Target, a bacterial thiamine-binding protein domain: MLAFFSVAPSDHWEHMSLYVAKSLEIIQLSGLSYQLGPMGTTVEGEPEAVFELIKKVHIHMRQYSKRISTMVKVDDDVTRPSGRLQGKVASVKEKLGKS

Starting nanobody: EVQLQASGGGLVQAGGSLRLSCAASGRTSSIKVMAWFRQAPGKEREFVTAIYLKYDMTSYTDSVKGRFTISRDNAKNTVYLEMNSLKPEDTAVYYCATALEIHPLRRYSPSVYDYWGQGTQVTVSS

Backbone model:
């Protein structure tokens, strides 16, 4: 399942780079293939893992913001094998940091 | 300082189940990661699973996914490893370990874990 998501504080837009950095740690720990973009993150994985990741990011943001806006777009082609996201390149970069 | 006591190992038949416990004592408030590693005879210590306390997230090595479950009891500073559908390949000394910092890209490496228990033997007979 491919998902684009953005979890953003509505009350602290001037600190957006800080909130992206905090979300990155959670995304990396999930082990899912991902690609960071200027407006959000694209992730690929099993539906349960993808929604759990988005949930974790949203819940964690509540420690830093009183009002959170979360957008999710899902493209789930159950007939297609994984590999739709070029996040394999990002996953290779992440694996090079694991050693 | 943090001290770790692993227990619950033993001999079990293939297809069986075991539950390991790791109790932490000492300066436990600084612990951010609790993990299980295992070492089979003649092999290097390998990552099995971890729980990241800040995010309530878990990671598993591929060979144990769907069979092993890590959980914790916050009140007791204890983590558990439920091991189901055990195979002879799971035979090893199981070590619990803790880290004071999260290293997402190096989470499988023993070098990022600060404190180690003495381990408990798990033997799975065919």
């Amino acid at each position: 399942m491919l998902a684009f998501f953005s979890v953003a504080p509505s009350d602290h837009w001037e600190h957006m780079s800080l909130y992206v950095a905090k979300s990155l740690e959670i995304i990396q720990l999930s082990g899912l293939s991902y690609q960071l973009g200027p407006m959000g993150t694209t992730v690929e994985g099993e539906p349960e893992a993808v929604f759990e990741l988005i949930k974790k990011v949203h819940i964690h943001m509540r420690q830093y913001s009183k009002r959170i806006s979360t957008m999710v777009k899902v493209d789930d082609d159950v007939t297609r094998p994984s590999g739709r996201l070029q996040g394999k390149v990002a996953s290779v970069k992440e694996k090079l940091g694991k050693s | 300082e943090v001290q770790l006591q692993a227990s619950g190992g033993g001999l079990v038949q293939a297809g069986g189940s075991l539950r390991l416990s790791c109790a932490a004592s000492g300066r436990t408030s600084s612990i951010k990661v609790m993990a299980w590693f295992r070492q089979a005879p003649g092999k290097e210590r390998e990552f099995v699973t971890a729980i990241y306390l800040k995010y309530d997230m878990t990671s598993y090595t591929d060979s144990v996914k769907g069979r092993f479950t890590i959980s914790r009891d916050n009140a007791k500073n204890t983590v558990y490893l439920e091991m189901n559908s055990l195979k002879p390949e799971d035979t090893a000394v199981y070590y619990c370990a803790t880290a004071l910092e999260i290293h997402p890209l190096r989470r499988y490496s023993p070098s990022v874990y600060d404190y180690w228990g003495q381990g408990t033997q798990v033997t799975v007979s065919s």

The site is mostly helical. One stretch of the target supplies K22, E25, I26, Q28, L29 and S30, followed by G31 in a loop, and another supplies K56, H60, Q63 and Y64. The nanobody meets it with CDR2 (Y52, Y55, D56, M57) and CDR3 (I102, P104, L105). Numbering runs sequentially along each chain rather than following an antibody scheme.

All structures and binding effects here are model predictions, and experiments might show otherwise. Each mutant is compared with the reference, the best design up to that point.

The first mutant combines Y52H, Y55F and Y108F. Y52 rests on target L29, while Y55 hydrogen-bonds to target E25, packs against E25, I26, L29 and H60, and makes a backbone hydrogen bond with K56. Y108, in CDR3, has no steady contact. Predicted binding is much weaker, with no reliable pose. Phenylalanine lacks the hydroxyl that could bond to E25, a plausible cost, though the other changes may contribute.

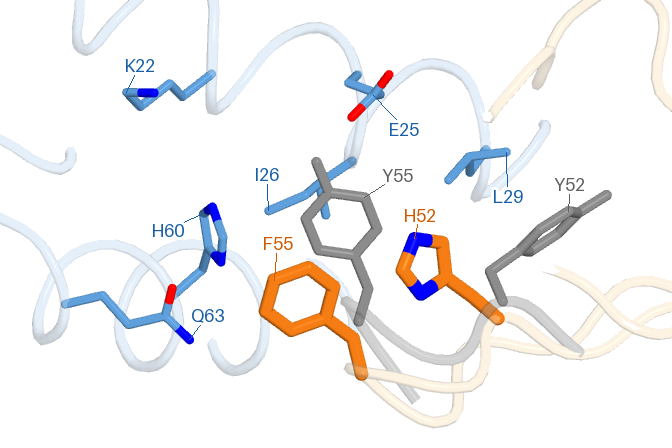
Y55F and Y52H overlaid on the earlier pose near target E25, I26, L29 and H60, with old side chains gray, new ones orange and target residues blue. These views use one predicted model apiece and draw its polar contacts as dashes; some don't hold up in repeat predictions, and the text doesn't count them.

Next come Y52W, Y55R and P104L. Both tyrosines touch target L29, and P104 lies against E25, Q28 and L29. The model predicts far weaker binding and cannot place the nanobody with confidence. Arginine might in principle pair with E25, but it is a poor stand-in for a flat ring, and all three contacts with L29 change shape at once.

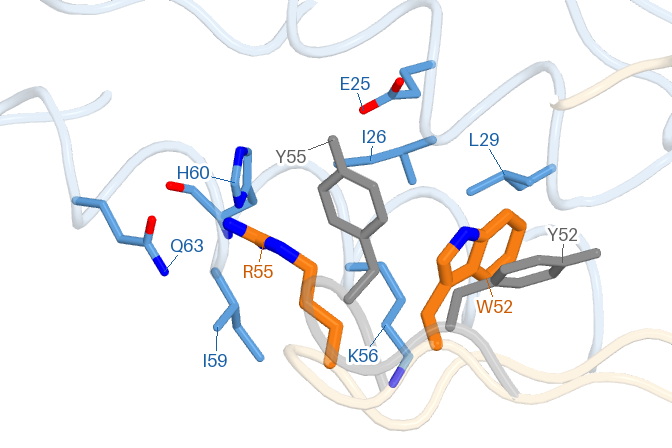
Y55R and Y52W on the earlier pose, with target E25, I26, L29 and H60.

D56E and L105P alter the binder's backbone hydrogen bond partner for target K56 and the leucine that leans on target Q28. Predicted binding is weaker. E56 keeps the backbone bond and P105 still packs on Q28, so the contacts do not explain the loss.

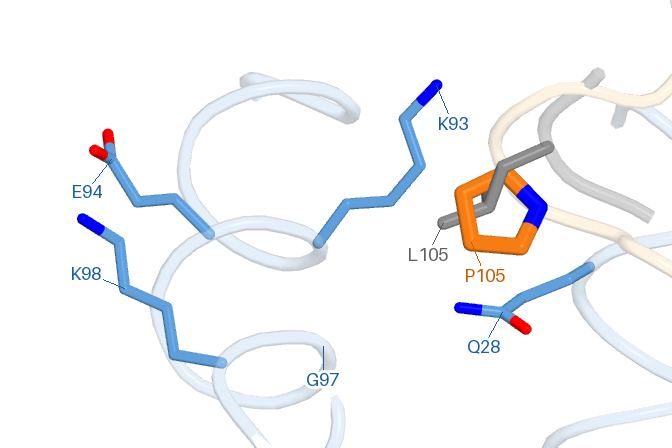
L105P beside target Q28.

Y55S, D56E and R106G together replace the ring that spans target E25, I26, L29 and H60, the aspartate bonded to target K56, and a CDR3 arginine with no steady contact. This mutant is predicted to bind much more weakly, and its pose is uncertain. D56E allowed a pose in the previous mutant, so suspicion falls on the small serine, which cannot cover the same surface, or on a loop loosened by glycine.

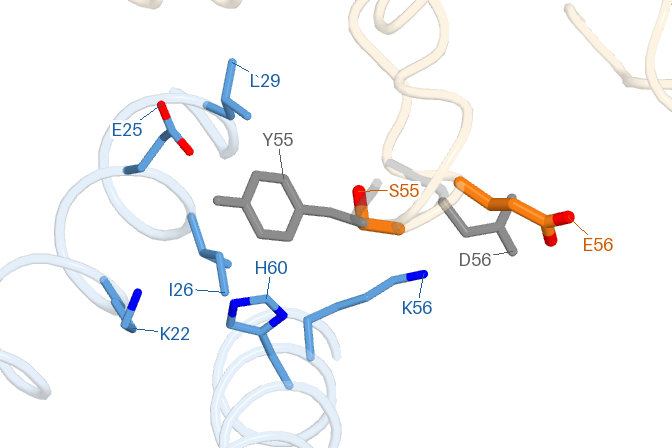
Y55S and D56E on the earlier pose, near target E25, I26, L29, K56 and H60.

The fifth mutant carries D56N, L105V and S109Y. D56 and L105 contact target K56 and Q28 respectively, and S109 in CDR3 has no regular partner. Binding comes out far weaker in the prediction, without a dependable pose. Removing a negative charge near a lysine or crowding CDR3 with a new ring could be responsible, but the effects cannot be separated.

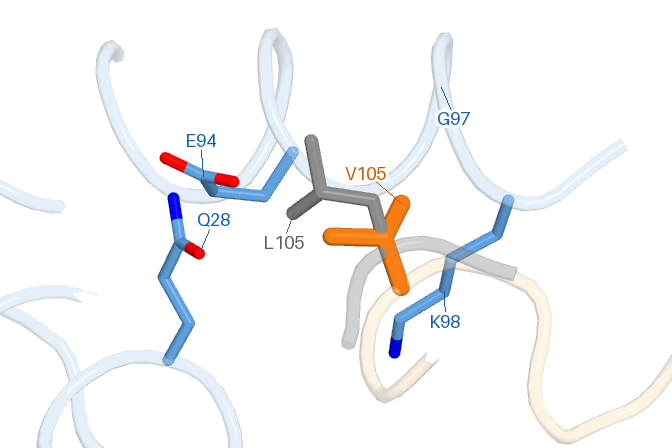
L105V on the earlier pose, next to target Q28.

D56F, L105S and Y108K revisit the same contacts with target K56 and Q28, along with the noncontacting Y108. The result is weaker predicted binding. Even phenylalanine keeps the backbone bond to K56, so that bond does not need an aspartate. S105 loses Q28, and K108 finds no partner. Lost packing may contribute, although proline kept that contact and its mutant also fell behind.

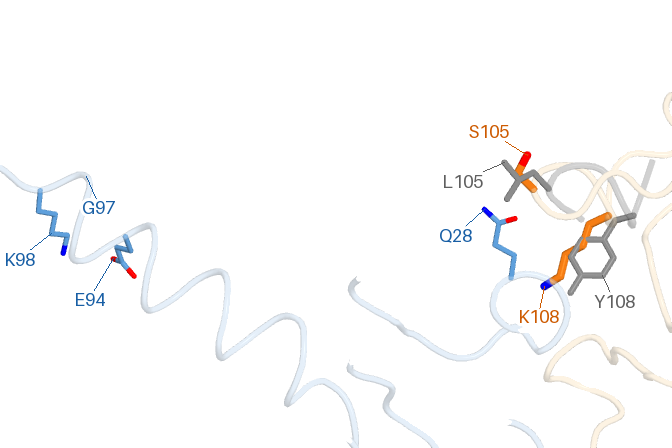
L105S and Y108K, shown with target Q28, E94, G97 and K98.

S29D changes a CDR1 serine with no steady target contact, and K54E reverses the charge of a CDR2 lysine that only grazes target E25, H60 and Y64. Predicted binding is stronger, and this mutant becomes the reference with both changes. E54 forms a salt bridge with target K22, packs on K22 and H60, and hydrogen-bonds to Y64, while Y55 gains contact with K22. These gains apparently outweigh having another negative charge near E25. D29 makes no lasting contact, so K54E is the likelier cause, though it is not tested alone.

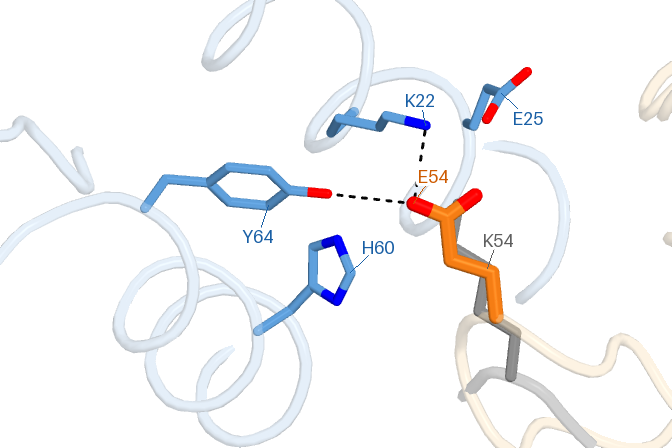
K54E among target K22, E25, H60 and Y64.

On this background come Y55W, M57L and I102T. Y55 now covers target K22 as well, M57 lies across I26, L29, S30 and K56, and I102 touches L29. Much weaker binding is predicted, and no convincing pose emerges. Tryptophan is bulkier than tyrosine, leucine is less flexible than methionine, and threonine is more polar than isoleucine. Any of these could spoil the fit around L29.

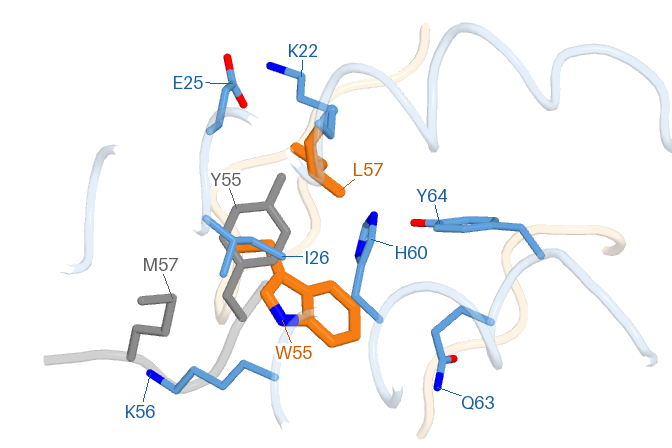
Y55W and M57L with target K22, E25, I26, K56 and H60.

M34W in CDR1, L53P in CDR2 and E101R in CDR3 all replace residues with no steady hold on the target. The prediction is for stronger binding, so all three are carried into a new reference. None of the new side chains makes a steady contact either, but binder D56 gains a salt bridge with target K56. The effect is presumably indirect. Proline might, for instance, set CDR2 in a favorable shape, but no single change can be credited.

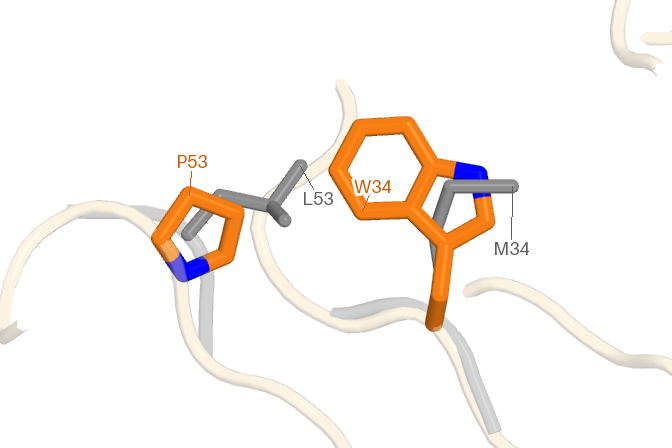
M34W and L53P, with the earlier binder laid onto the new pose and no target residue close enough to draw.

E54D, D56T and L105F act on the salt bridges to target K22 and K56 and on the packing against Q28. Predicted binding is far weaker, and the placement is unreliable. The shorter aspartate may not reach K22 and threonine has no charge to offer K56, so both bridges are at risk, quite apart from the added bulk at 105.

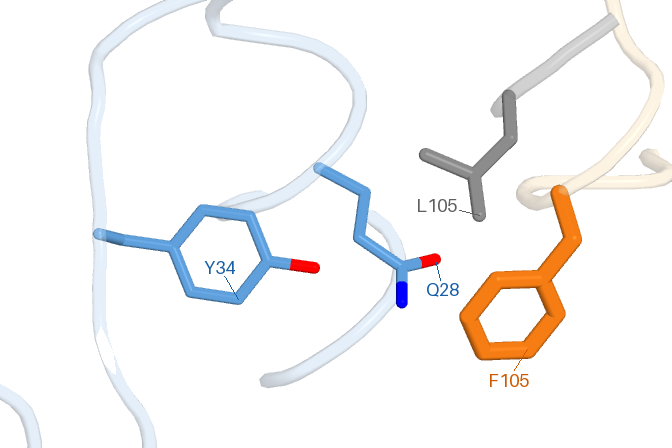
L105F near target Q28 and Y34.

The next mutant joins Y52W, Y55F and P104L. The original residues all touch target L29, with Y55 also bonded to E25 and P104 resting on E25 and Q28. Here too predicted binding is much weaker, with no trustworthy pose. Keeping a ring at 55 is not enough in this combination. The missing hydroxyl, the larger ring at 52 and the loss of proline's rigidity are all candidate causes.

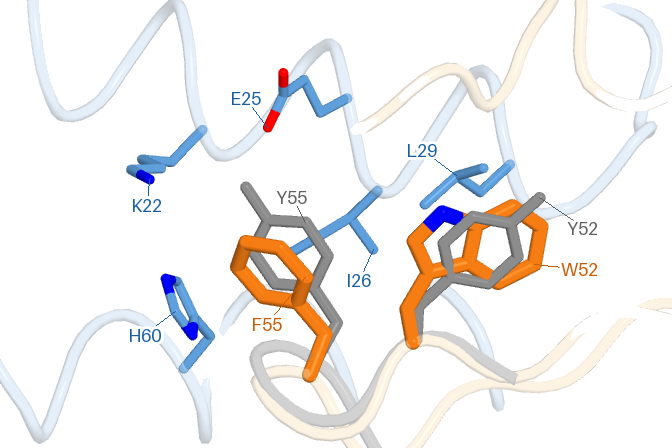
Y55F and Y52W on the earlier pose, facing target K22, E25, I26, L29 and H60.

D56K, I102P and L105Y replace the acid paired with target K56, the isoleucine now on E25 and L29, and the leucine on Q28. The model gives far weaker binding and no settled pose. A lysine facing a lysine would turn attraction into repulsion, and proline at 102 may also distort CDR3.

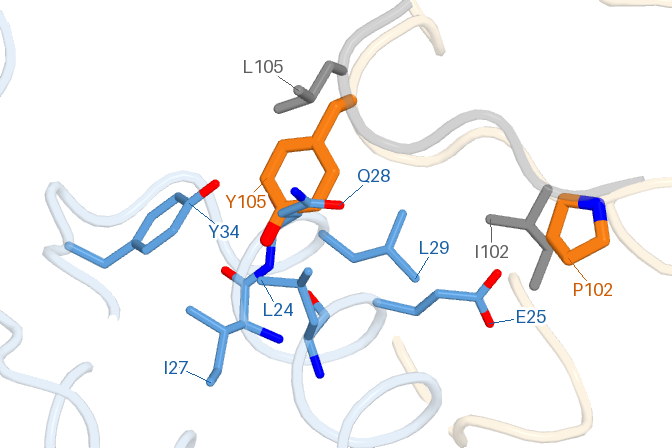
L105Y and I102P on the earlier pose, by target E25, Q28 and L29.

Y52A, M57A and P104L change three residues that touch target L29, of which M57 also reaches I26, S30 and K56. Predicted binding becomes much weaker, and the pose is again in doubt. The two alanines probably strip away much of the nonpolar cover on this patch, though P104L remains a suspect.

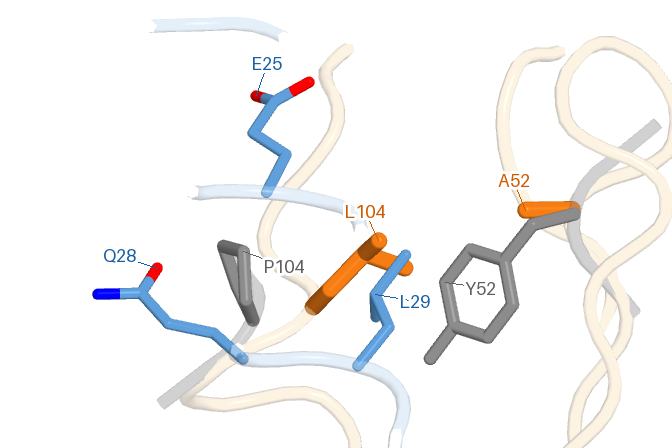
P104L and Y52A on the earlier pose, with target E25, Q28 and L29.

In Y52F, I102H and L105Q, the outgoing residues pack on target L29, on E25 and L29, and on Q28 respectively. Binding is predicted to be weaker. F52 and Q105 keep their contacts, while H102 hydrogen-bonds to E25 and packs on it but leaves L29. Binder R107 also loses the hydrogen bond it makes to the backbone of target Q28 in the reference. The new polar contact seems not to repay these losses.

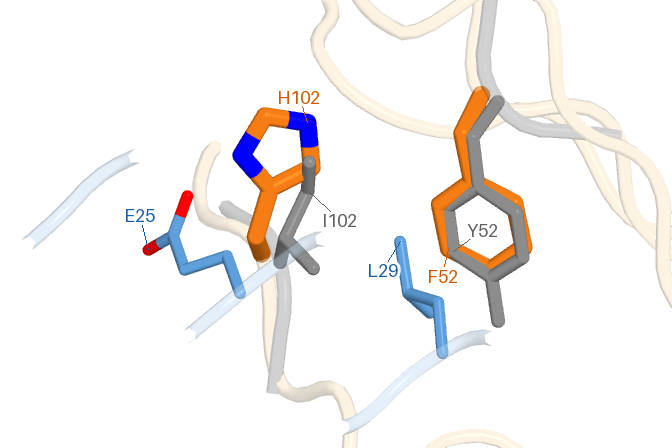
I102H and Y52F beside target E25 and L29.

L105V and R107Q both concern target Q28, since L105 packs against it and R107 bonds to its backbone. This pair gives weaker predicted binding. V105 only brushes Q28, and Q107 loses the hydrogen bond, retaining just a faint contact with L29. Both side chains are shorter and may simply lack the reach.

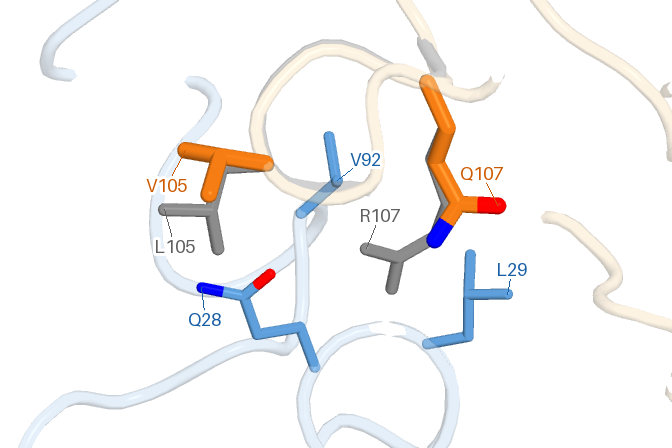
R107Q and L105V near target Q28 and L29, with the earlier binder laid onto the new pose.

Y52F, Y55W and I102V keep the general character of three residues around target L29, two of which, Y55 and I102, also contact E25. Predicted binding is far weaker, with no credible pose. F52 has already proved compatible with a pose, which points toward the larger ring at 55 or the trimmed side chain at 102.

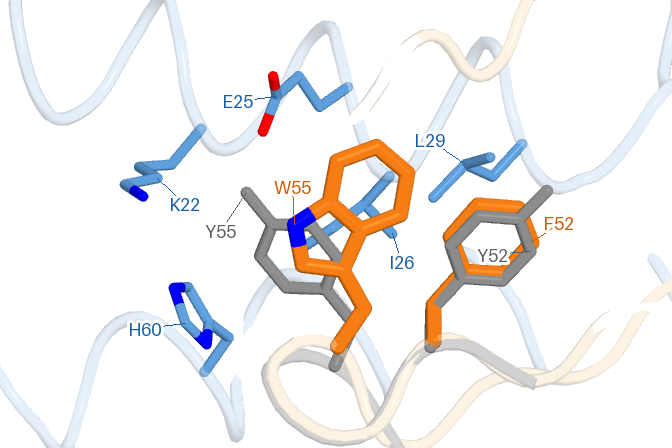
Y55W and Y52F on the earlier pose, against target K22, E25, I26, L29 and H60.

E54Q, Y55M and M57F alter the salt bridge to target K22, the ring bonded to E25, and the methionine lying over I26 and L29. The predicted outcome is much weaker binding, and the model cannot settle on a pose. A charge, a hydroxyl and a flexible nonpolar chain all go together, and each loss could matter.

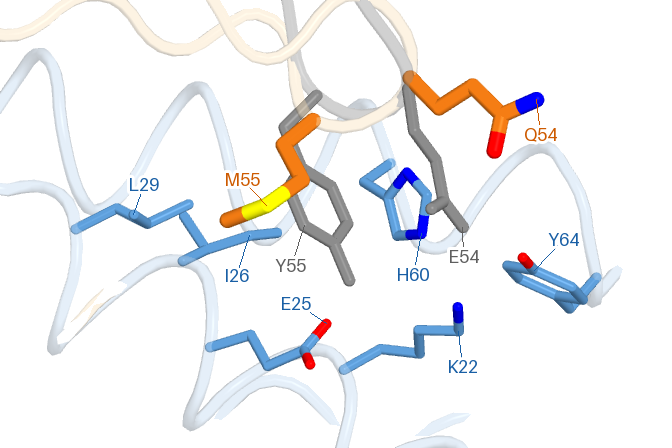
Y55M and E54Q on the earlier pose, near target K22, E25, H60 and Y64.

The best design overall is the ninth mutant, which carries S29D, M34W, L53P, K54E and E101R. Its predicted binding is far stronger than that of the starting nanobody, although confidence in the modelled interface is only moderate.

Final nanobody: EVQLQASGGGLVQAGGSLRLSCAASGRTDSIKVWAWFRQAPGKEREFVTAIYPEYDMTSYTDSVKGRFTISRDNAKNTVYLEMNSLKPEDTAVYYCATALRIHPLRRYSPSVYDYWGQGTQVTVSS

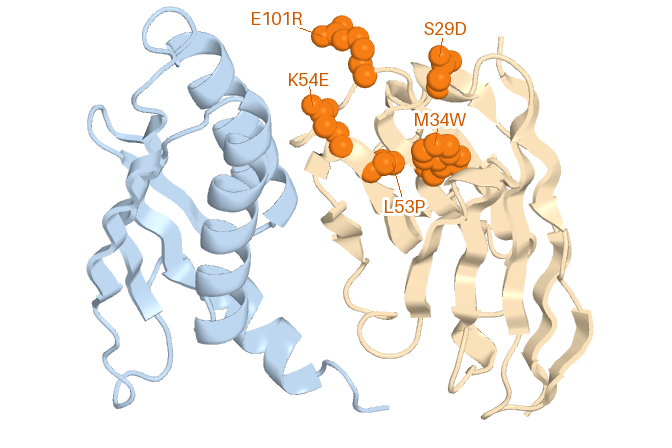
The final complex, with the target pale blue, the nanobody pale orange and the side chains that differ from the start as orange spheres.

For this target, the predictions favor nonpolar cover over I26 and L29, with acidic residues facing the nearby lysines. In CDR2, that means an aromatic ring at 52, tyrosine at 55 to pack broadly and hydrogen-bond to target E25, and a flexible methionine at 57. Glutamate at 54 pairs with target K22, and aspartate at 56 with target K56. In CDR3, they favor I102 and P104 against target E25 and L29, L105 against Q28, and the long R107 reaching the backbone of Q28.

They disfavor lysine at 54 or 56, shorter side chains at 105 and 107, and trading contact with target L29 for a polar bond. Every mutant that replaces Y55, M57 or P104 loses a reliable pose, so these are best kept, although each is only ever changed alongside other residues. Positions off the interface may also help, apparently by supporting the loops that make these contacts.